# Side-chain replacements in a nanobody against a bacterial GerMN domain-containing protein

Target, a bacterial GerMN domain-containing protein: MGAPPETVSVWFHRDGAPAAVERSVPGAGVEAALRALVRGPTGAERAAGYTSWFSDATRSVVRTVEVDSSRVTVDFDAELMTLAPGAGSSSGSGQLLESLDSTVLQFPWVRTAEYRMAGSCAEFWGWLQRECTVVRR

Starting nanobody, numbered sequentially along its chain: EVQLVESGGGLVQPGGSLRLSCAASGRTFSIDYMGWFRQAPGQEREFVALINWKDGKTDYSDSAKGRFTISRDNAKNTVYLQMNSLKPEDTGVYFCAAIRVGLPVKDYWGQGTQVTVSS

The two are predicted to dock like this:
Amino acid sequence: MGAPPETVSVWFHRDGAPAAVERSVPGAGVEAALRALVRGPTGAERAAGYTSWFSDATRSVVRTVEVDSSRVTVDFDAELMTLAPGAGSSSGSGQLLESLDSTVLQFPWVRTAEYRMAGSCAEFWGWLQRECTVVRR
Amino acid sequence: EVQLVESGGGLVQPGGSLRLSCAASGRTFSIDYMGWFRQAPGQEREFVALINWKDGKTDYSDSAKGRFTISRDNAKNTVYLQMNSLKPEDTGVYFCAAIRVGLPVKDYWGQGTQVTVSS
Repeated sequence: MGAPPETVSVWFHRDGAPAAVERSVPGAGVEAALRALVRGPTGAERAAGYTSWFSDATRSVVRTVEVDSSRVTVDFDAELMTLAPGAGSSSGSGQLLESLDSTVLQFPWVRTAEYRMAGSCAEFWGWLQRECTVVRR
Repeated sequence: EVQLVESGGGLVQPGGSLRLSCAASGRTFSIDYMGWFRQAPGQEREFVALINWKDGKTDYSDSAKGRFTISRDNAKNTVYLQMNSLKPEDTGVYFCAAIRVGLPVKDYWGQGTQVTVSS
């Protein structure tokens, strides 16, 4: 192959702020970025101060990623609620949403993102103690 | 603040071509992408083409691939969209966009230019 593999960013936190790391993925796109995100920081990245609600335990929590025109819909397995229990708190949900939003919105063609838990917008956002919301650029 | 001015729209027959231009001015140093979205009446604004301002890599929607070409002139802070083999389905208002994907995320839009493909 004469071209390098595509890279995507995944957004974690460091020093209290959103911080990106790169991943090399074949056939890069929003789905590949989200599936890479939910694997969490590597050991080396954690040693360098990166933190996330995602980890190896959450590696399979993305059920589907649907793309329709400029809309992205991400459906999570309900197990995410038990595997990342602090993410539902008021401060934890802010960090979770920053990670998801920054990772999805790195793709400039994306206009909106919708997050669902077991198919339900209300279940995802209710877990975060918020109203069902469509995220817009 | 970024200002965007589109031009080049018009009425064209199916199979025809148009070239759109978008000149950017203002605080352009923070822009990561420039490109084009379009909107038909009663529909959402949809992605057409984007170019990464720093490395020149391009991205196209499925409907645009093979027919449309985005290019840039860095000296003029201008992007172009060459639209060939136009179809009635391409009819809509074409908006230039300048997009920052870092934090904070920020999009700037032009006023739009009408493209009508009709016999």

All structures and effects on binding were computed predictions, and none was measured.

## 1. Asn52Asp

The Asn52Asp variant was predicted to be about affinity-neutral. Neither side chain at this CDR2 position made steady contact with the target, which probably left the added charge without a partner. The starting design remained the reference, the best design so far and the basis for the next variant.

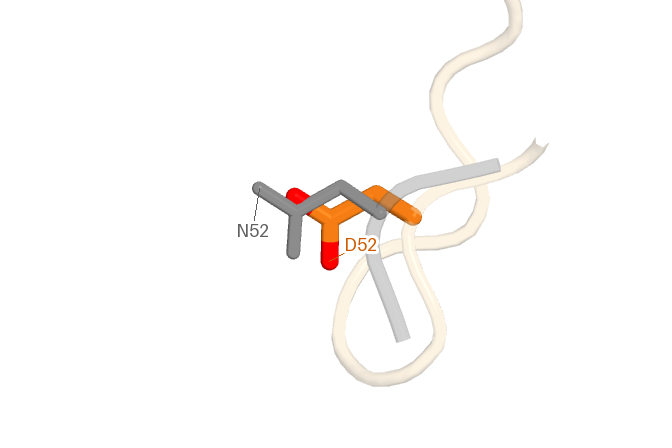
Asn52Asp, with the old side chain gray and the new one orange; target residues, blue in close-ups, are too distant to appear here. Here and below, any dashes link polar atoms that lie close in one sampled model; only those that persist from model to model count as bonds in the text.

## 2. Asp107Thr

The prediction classed Asp107Thr as affinity-enhancing. In CDR3, Asp107 had formed salt bridges with target Arg111 and Arg137, whereas threonine hydrogen-bonded to Arg137 and packed against it. In the binder framework, Glu44 gained a salt bridge to target Arg136, and Arg45 settled against target Arg111 despite their like charges. Binder Phe37 and Trp109 lost their packing with that arginine. The benefit may have come from this wider rearrangement, and the variant became the reference.

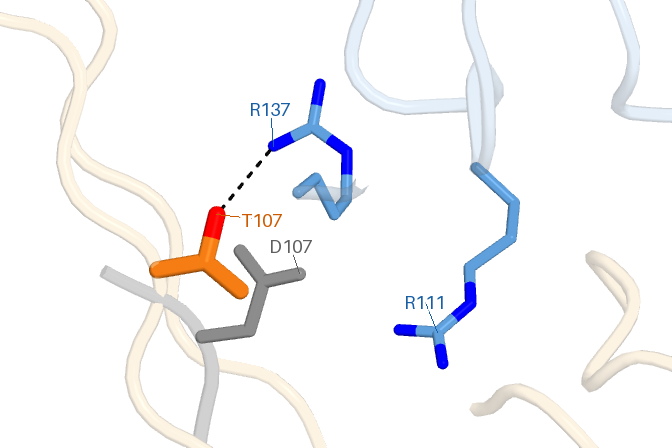
Asp107Thr beside target Arg111 and Arg137.

## 3. Ile99Val

When Ile99Val was introduced into the reference, predicted binding declined sharply. Ile99 in CDR3 had rested against target Pro108 and Arg137, and the variant could not be placed reliably on the target. Valine is only one carbon smaller, which suggested that this packing needed the full reach of isoleucine.

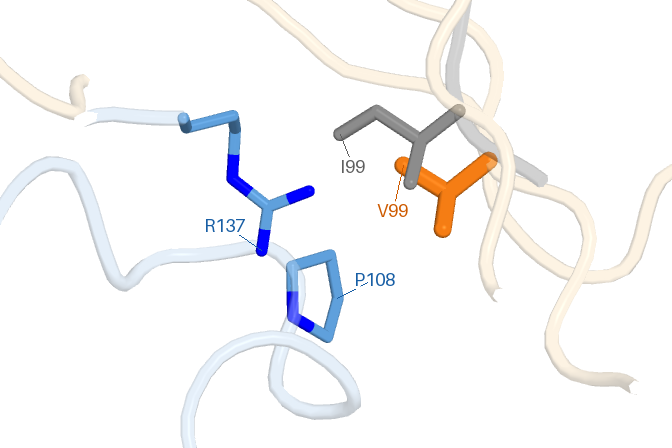
Ile99Val with target Pro108 and Arg137.

## 4. Val105Phe

Val105Phe left the binder's modelled hold on the target much looser. Val105 in CDR3 had contacted Leu105 in a target helix, but no dependable complex emerged with phenylalanine. The ring kept the hydrophobic character and was probably too bulky for the space.

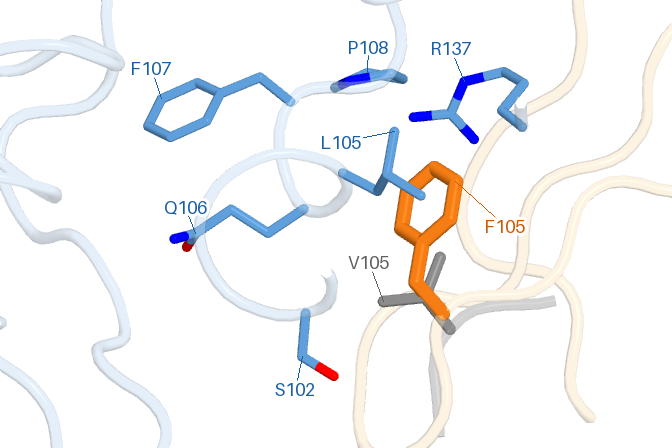
Val105Phe laid onto the reference pose, near target Ser102, Leu105, Gln106 and Phe107.

## 5. Tyr33Ile

Tyr33Ile seemed to diminish predicted affinity greatly. Tyr33 in CDR1 had lain against target Pro108, and with isoleucine the binding geometry became uncertain. Aromatic faces pair well with proline rings, an interaction that a branched aliphatic chain may have been unable to reproduce.

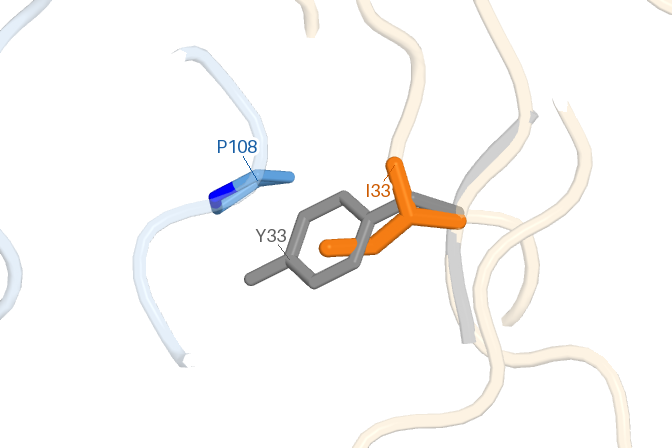
Tyr33Ile overlaid on the reference pose, with target Pro108.

## 6. Leu103Glu

In the modelled complex, Leu103Glu was a strongly affinity-reducing replacement. Leu103 in CDR3 had covered target Trp11 and Pro18, and the variant had no well-defined binding mode. Burying a carboxylate against these largely nonpolar strand residues would probably cost hydration without offering a compensating charge.

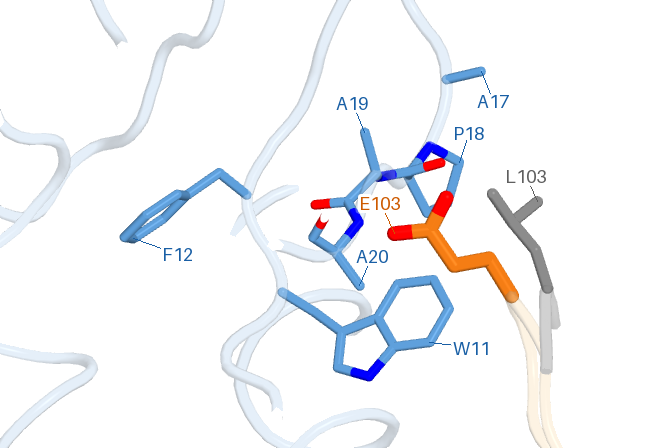
Leu103Glu laid onto the reference pose, near target Trp11, Pro18, Ala19 and Ala20.

## 7. Thr107Glu

Thr107Glu was classed as strongly affinity-reducing in the prediction. Binder Thr107 had both hydrogen-bonded to and packed against target Arg137, whereas glutamate gave no trustworthy placement. Because aspartate had been tolerated here, the longer side chain was a likelier cause than charge alone.

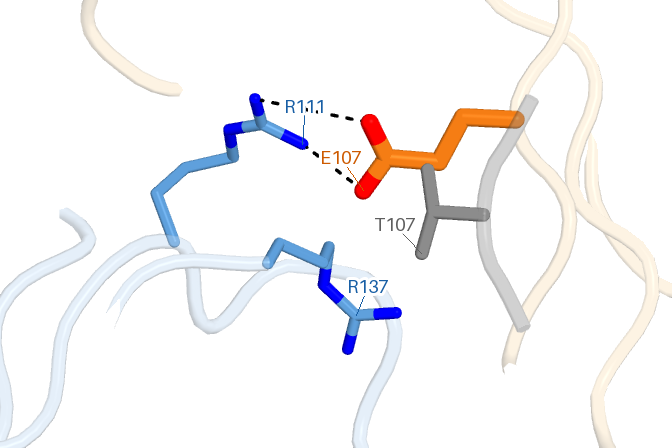
Thr107Glu with target Arg111 and Arg137.

## 8. Ile99Tyr

With Ile99Tyr in the reference, computed binding fell steeply. No reliable arrangement replaced the packing of binder Ile99 against target Pro108 and Arg137. Together with the valine result, this pointed to a closely fitted site that accepted neither a smaller nor a much larger residue.

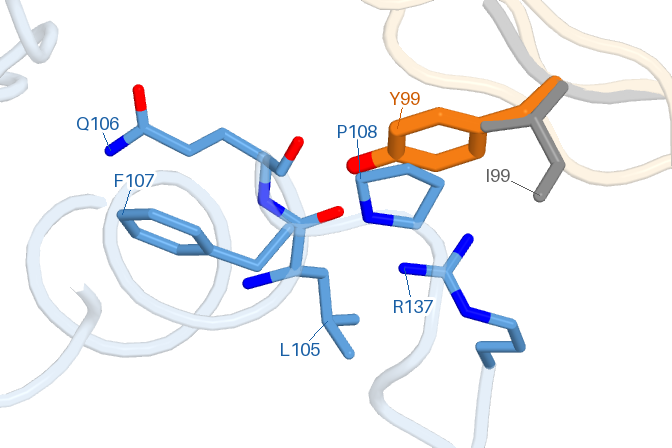
Ile99Tyr overlaid on the reference pose, near target Phe107, Pro108 and Arg137.

## 9. Ile99Thr

The expected effect of Ile99Thr was a far looser hold. The variant's position on the target was unresolved. Threonine kept the branching of isoleucine but was shorter and more polar, so it presumably offered too little nonpolar surface to target Pro108 and Arg137.

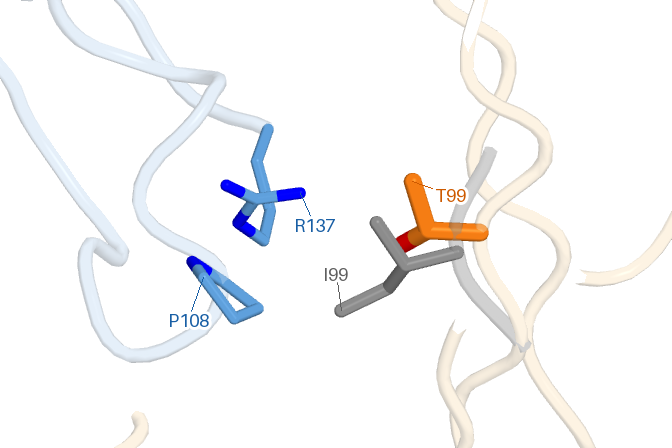
Ile99Thr laid onto the reference pose, with target Pro108 and Arg137.

## 10. Lys106Tyr

Lys106Tyr appeared to enhance predicted affinity. Neither residue at this CDR3 position touched the target consistently, so the contacts did not explain the gain. Tyrosine may have influenced loop shape, or removing a positive charge may have suited the arginine-bearing site. The variant, now carrying Lys106Tyr/Asp107Thr, became the reference.

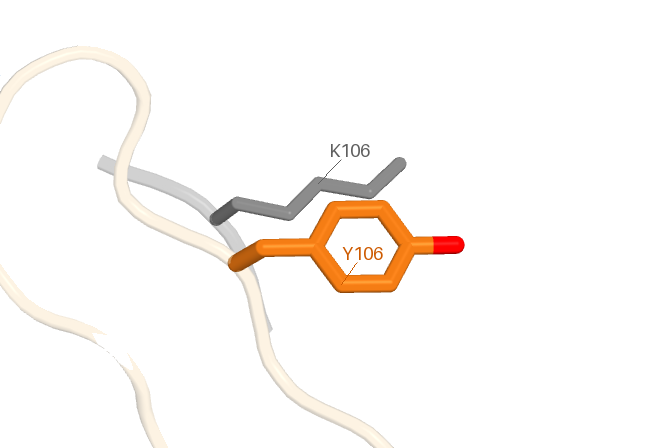
Lys106Tyr, with no target residue near enough to be drawn.

## 11. Tyr33Gln

The Tyr33Gln variant was predicted to be strongly affinity-reducing. It removed the binder ring that met target Pro108, and no convincing complex was obtained. Since both polar glutamine and nonpolar isoleucine fared poorly, the aromatic ring itself was probably what mattered.

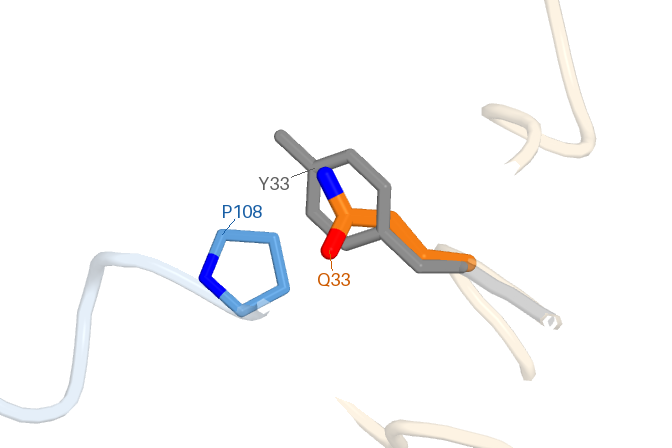
Tyr33Gln overlaid on the reference pose, beside target Pro108.

## 12. Val101Ile

The computed outcome for Val101Ile was affinity-enhancing. Both residues at this CDR3 position packed against Gln106 in the target helix, while a hydrogen bond between binder Glu46 and target Ser69 was lost. No new contact accounted for the gain, although the extra carbon may have filled the existing site better. The replacement was carried into the reference.

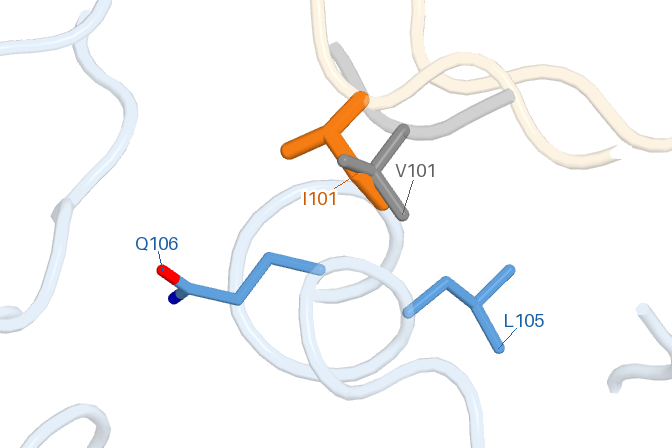
Val101Ile beside target Leu105 and Gln106.

## 13. Val105Phe

When Val105Phe was introduced into the updated reference, predicted binding again declined sharply. Binder Val105 had by now been touching target Trp11, Ser102 and Leu105, and phenylalanine kept the helix contacts but lost Trp11. Binder Glu44 also lost its salt bridge to target Arg111 and its packing with Arg111 and Thr112. The larger ring seemed to shift the binder enough to disturb the framework contacts.

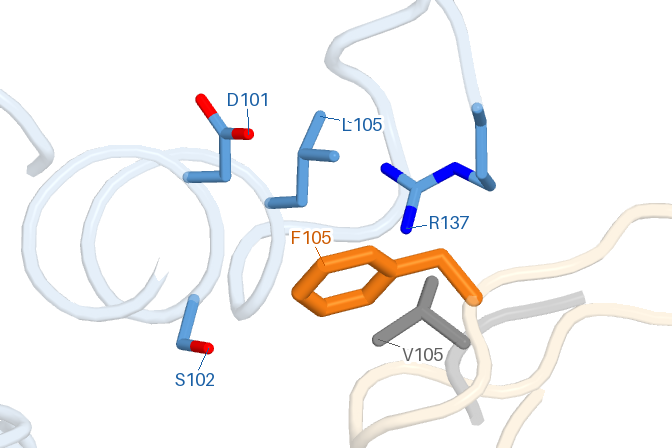
Val105Phe with the earlier binder laid onto the new pose, near target Asp101, Ser102, Leu105 and Arg137.

## 14. Ile99Val

Repeated in the current reference, Ile99Val made the modelled hold much looser. Binder Ile99 had still been in contact with target Pro108 and Arg137, and shortening it again left the complex poorly defined. The intervening CDR3 replacements had apparently not relaxed this requirement.

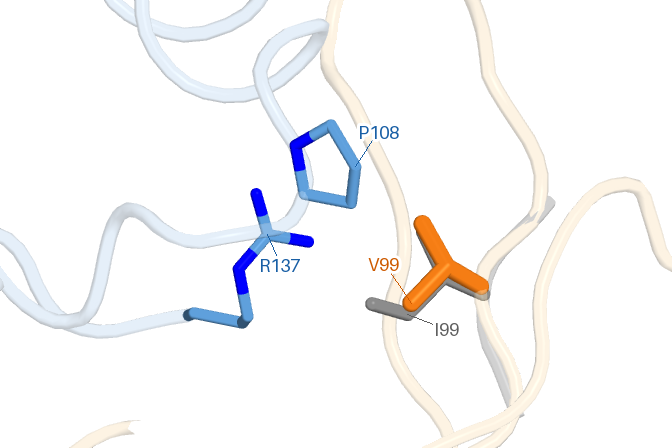
Ile99Val laid onto the reference pose, with target Pro108 and Arg137.

## 15. Gly102Leu

Gly102Leu seemed to diminish computed affinity severely. Gly102 in CDR3 had only grazed target Trp11, and the leucine variant found no credible placement. The loop may have needed a backbone conformation that favors glycine, or lacked room for a large side chain.

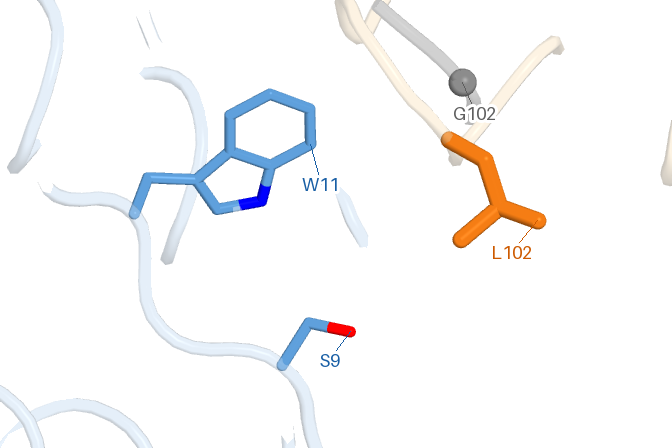
Gly102Leu near target Ser9 and Trp11.

## 16. Asp59Ser

Asp59Ser was an affinity-reducing replacement in the predicted complex. Asp59 in CDR2 had made marginal contact with target Trp109, and serine made no persistent contact. Losing so light a touch may have explained only part of the decline, and aspartate was retained.

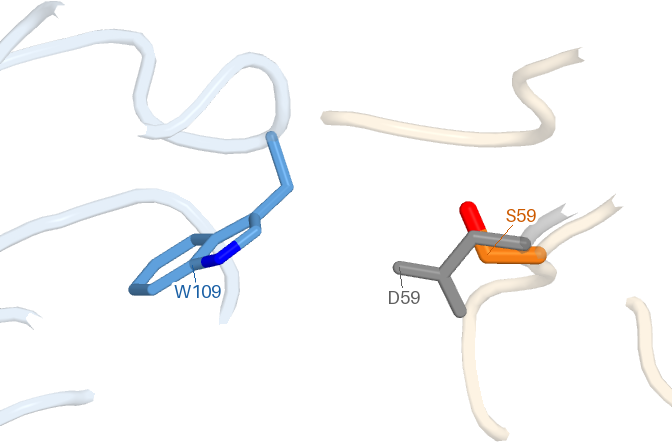
Asp59Ser beside target Trp109.

## 17. Leu50Tyr

The prediction marked Leu50Tyr as affinity-enhancing. Leu50 in CDR2 had packed against target Pro108 and Trp109, whereas tyrosine kept only Pro108. Elsewhere, binder Phe37 gained contact with target Arg137, and binder Ile101 with target Trp11. Another aromatic ring beside the proline may have seated the whole binder more favorably, and the replacement was kept.

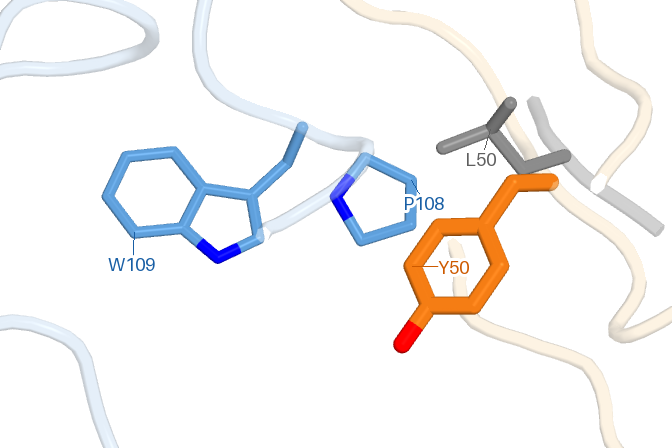
Leu50Tyr with target Pro108 and Trp109.

## Final design and target preferences

The best design carried Leu50Tyr/Val101Ile/Lys106Tyr/Asp107Thr. Its interface was modelled with confidence, and its predicted binding was far better than that of the starting nanobody.

Final sequence: EVQLVESGGGLVQPGGSLRLSCAASGRTFSIDYMGWFRQAPGQEREFVAYINWKDGKTDYSDSAKGRFTISRDNAKNTVYLQMNSLKPEDTGVYFCAAIRIGLPVYTYWGQGTQVTVSS

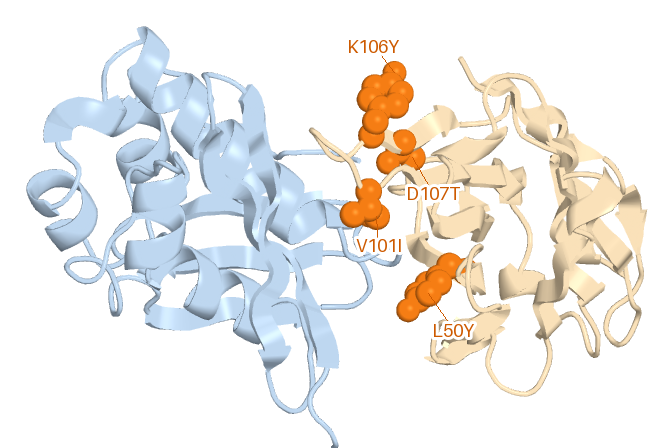
The whole final complex, with the target pale blue, the binder pale orange and the side chains that differ from the start as orange spheres.

The predictions favored a binder that surrounded target Pro108 with aromatic rings at positions 33 and 50 and isoleucine at 99. Along CDR3, they favored closely fitted aliphatic side chains: Ile101 against target Trp11 and Gln106, Val105 against Trp11 and the target helix, and Leu103, which ended against target Ala19 and Ala20. Glycine was preferred at binder position 102, where the final backbone hydrogen-bonded to target Trp11.

Beside target Arg137, a small neutral hydrogen-bonding residue, binder Thr107, did better than either acidic one. Binder Tyr106 and Asp59 were also preferred despite little or no direct contact. Framework residues, which were not varied, completed the interface. Binder Glu44 formed salt bridges with target Arg111 and Arg136, and binder Phe47 met target Ser70 and Trp109. Binder Phe37, Arg45 and Trp109 lay against the target's Arg111 and Arg137 patch.

The replacements to avoid, according to the predictions, were those that removed the binder's ring at 33, shortened or enlarged Ile99, added bulk at 102 or 105, placed glutamate at 103 or 107, or trimmed Asp59 to serine.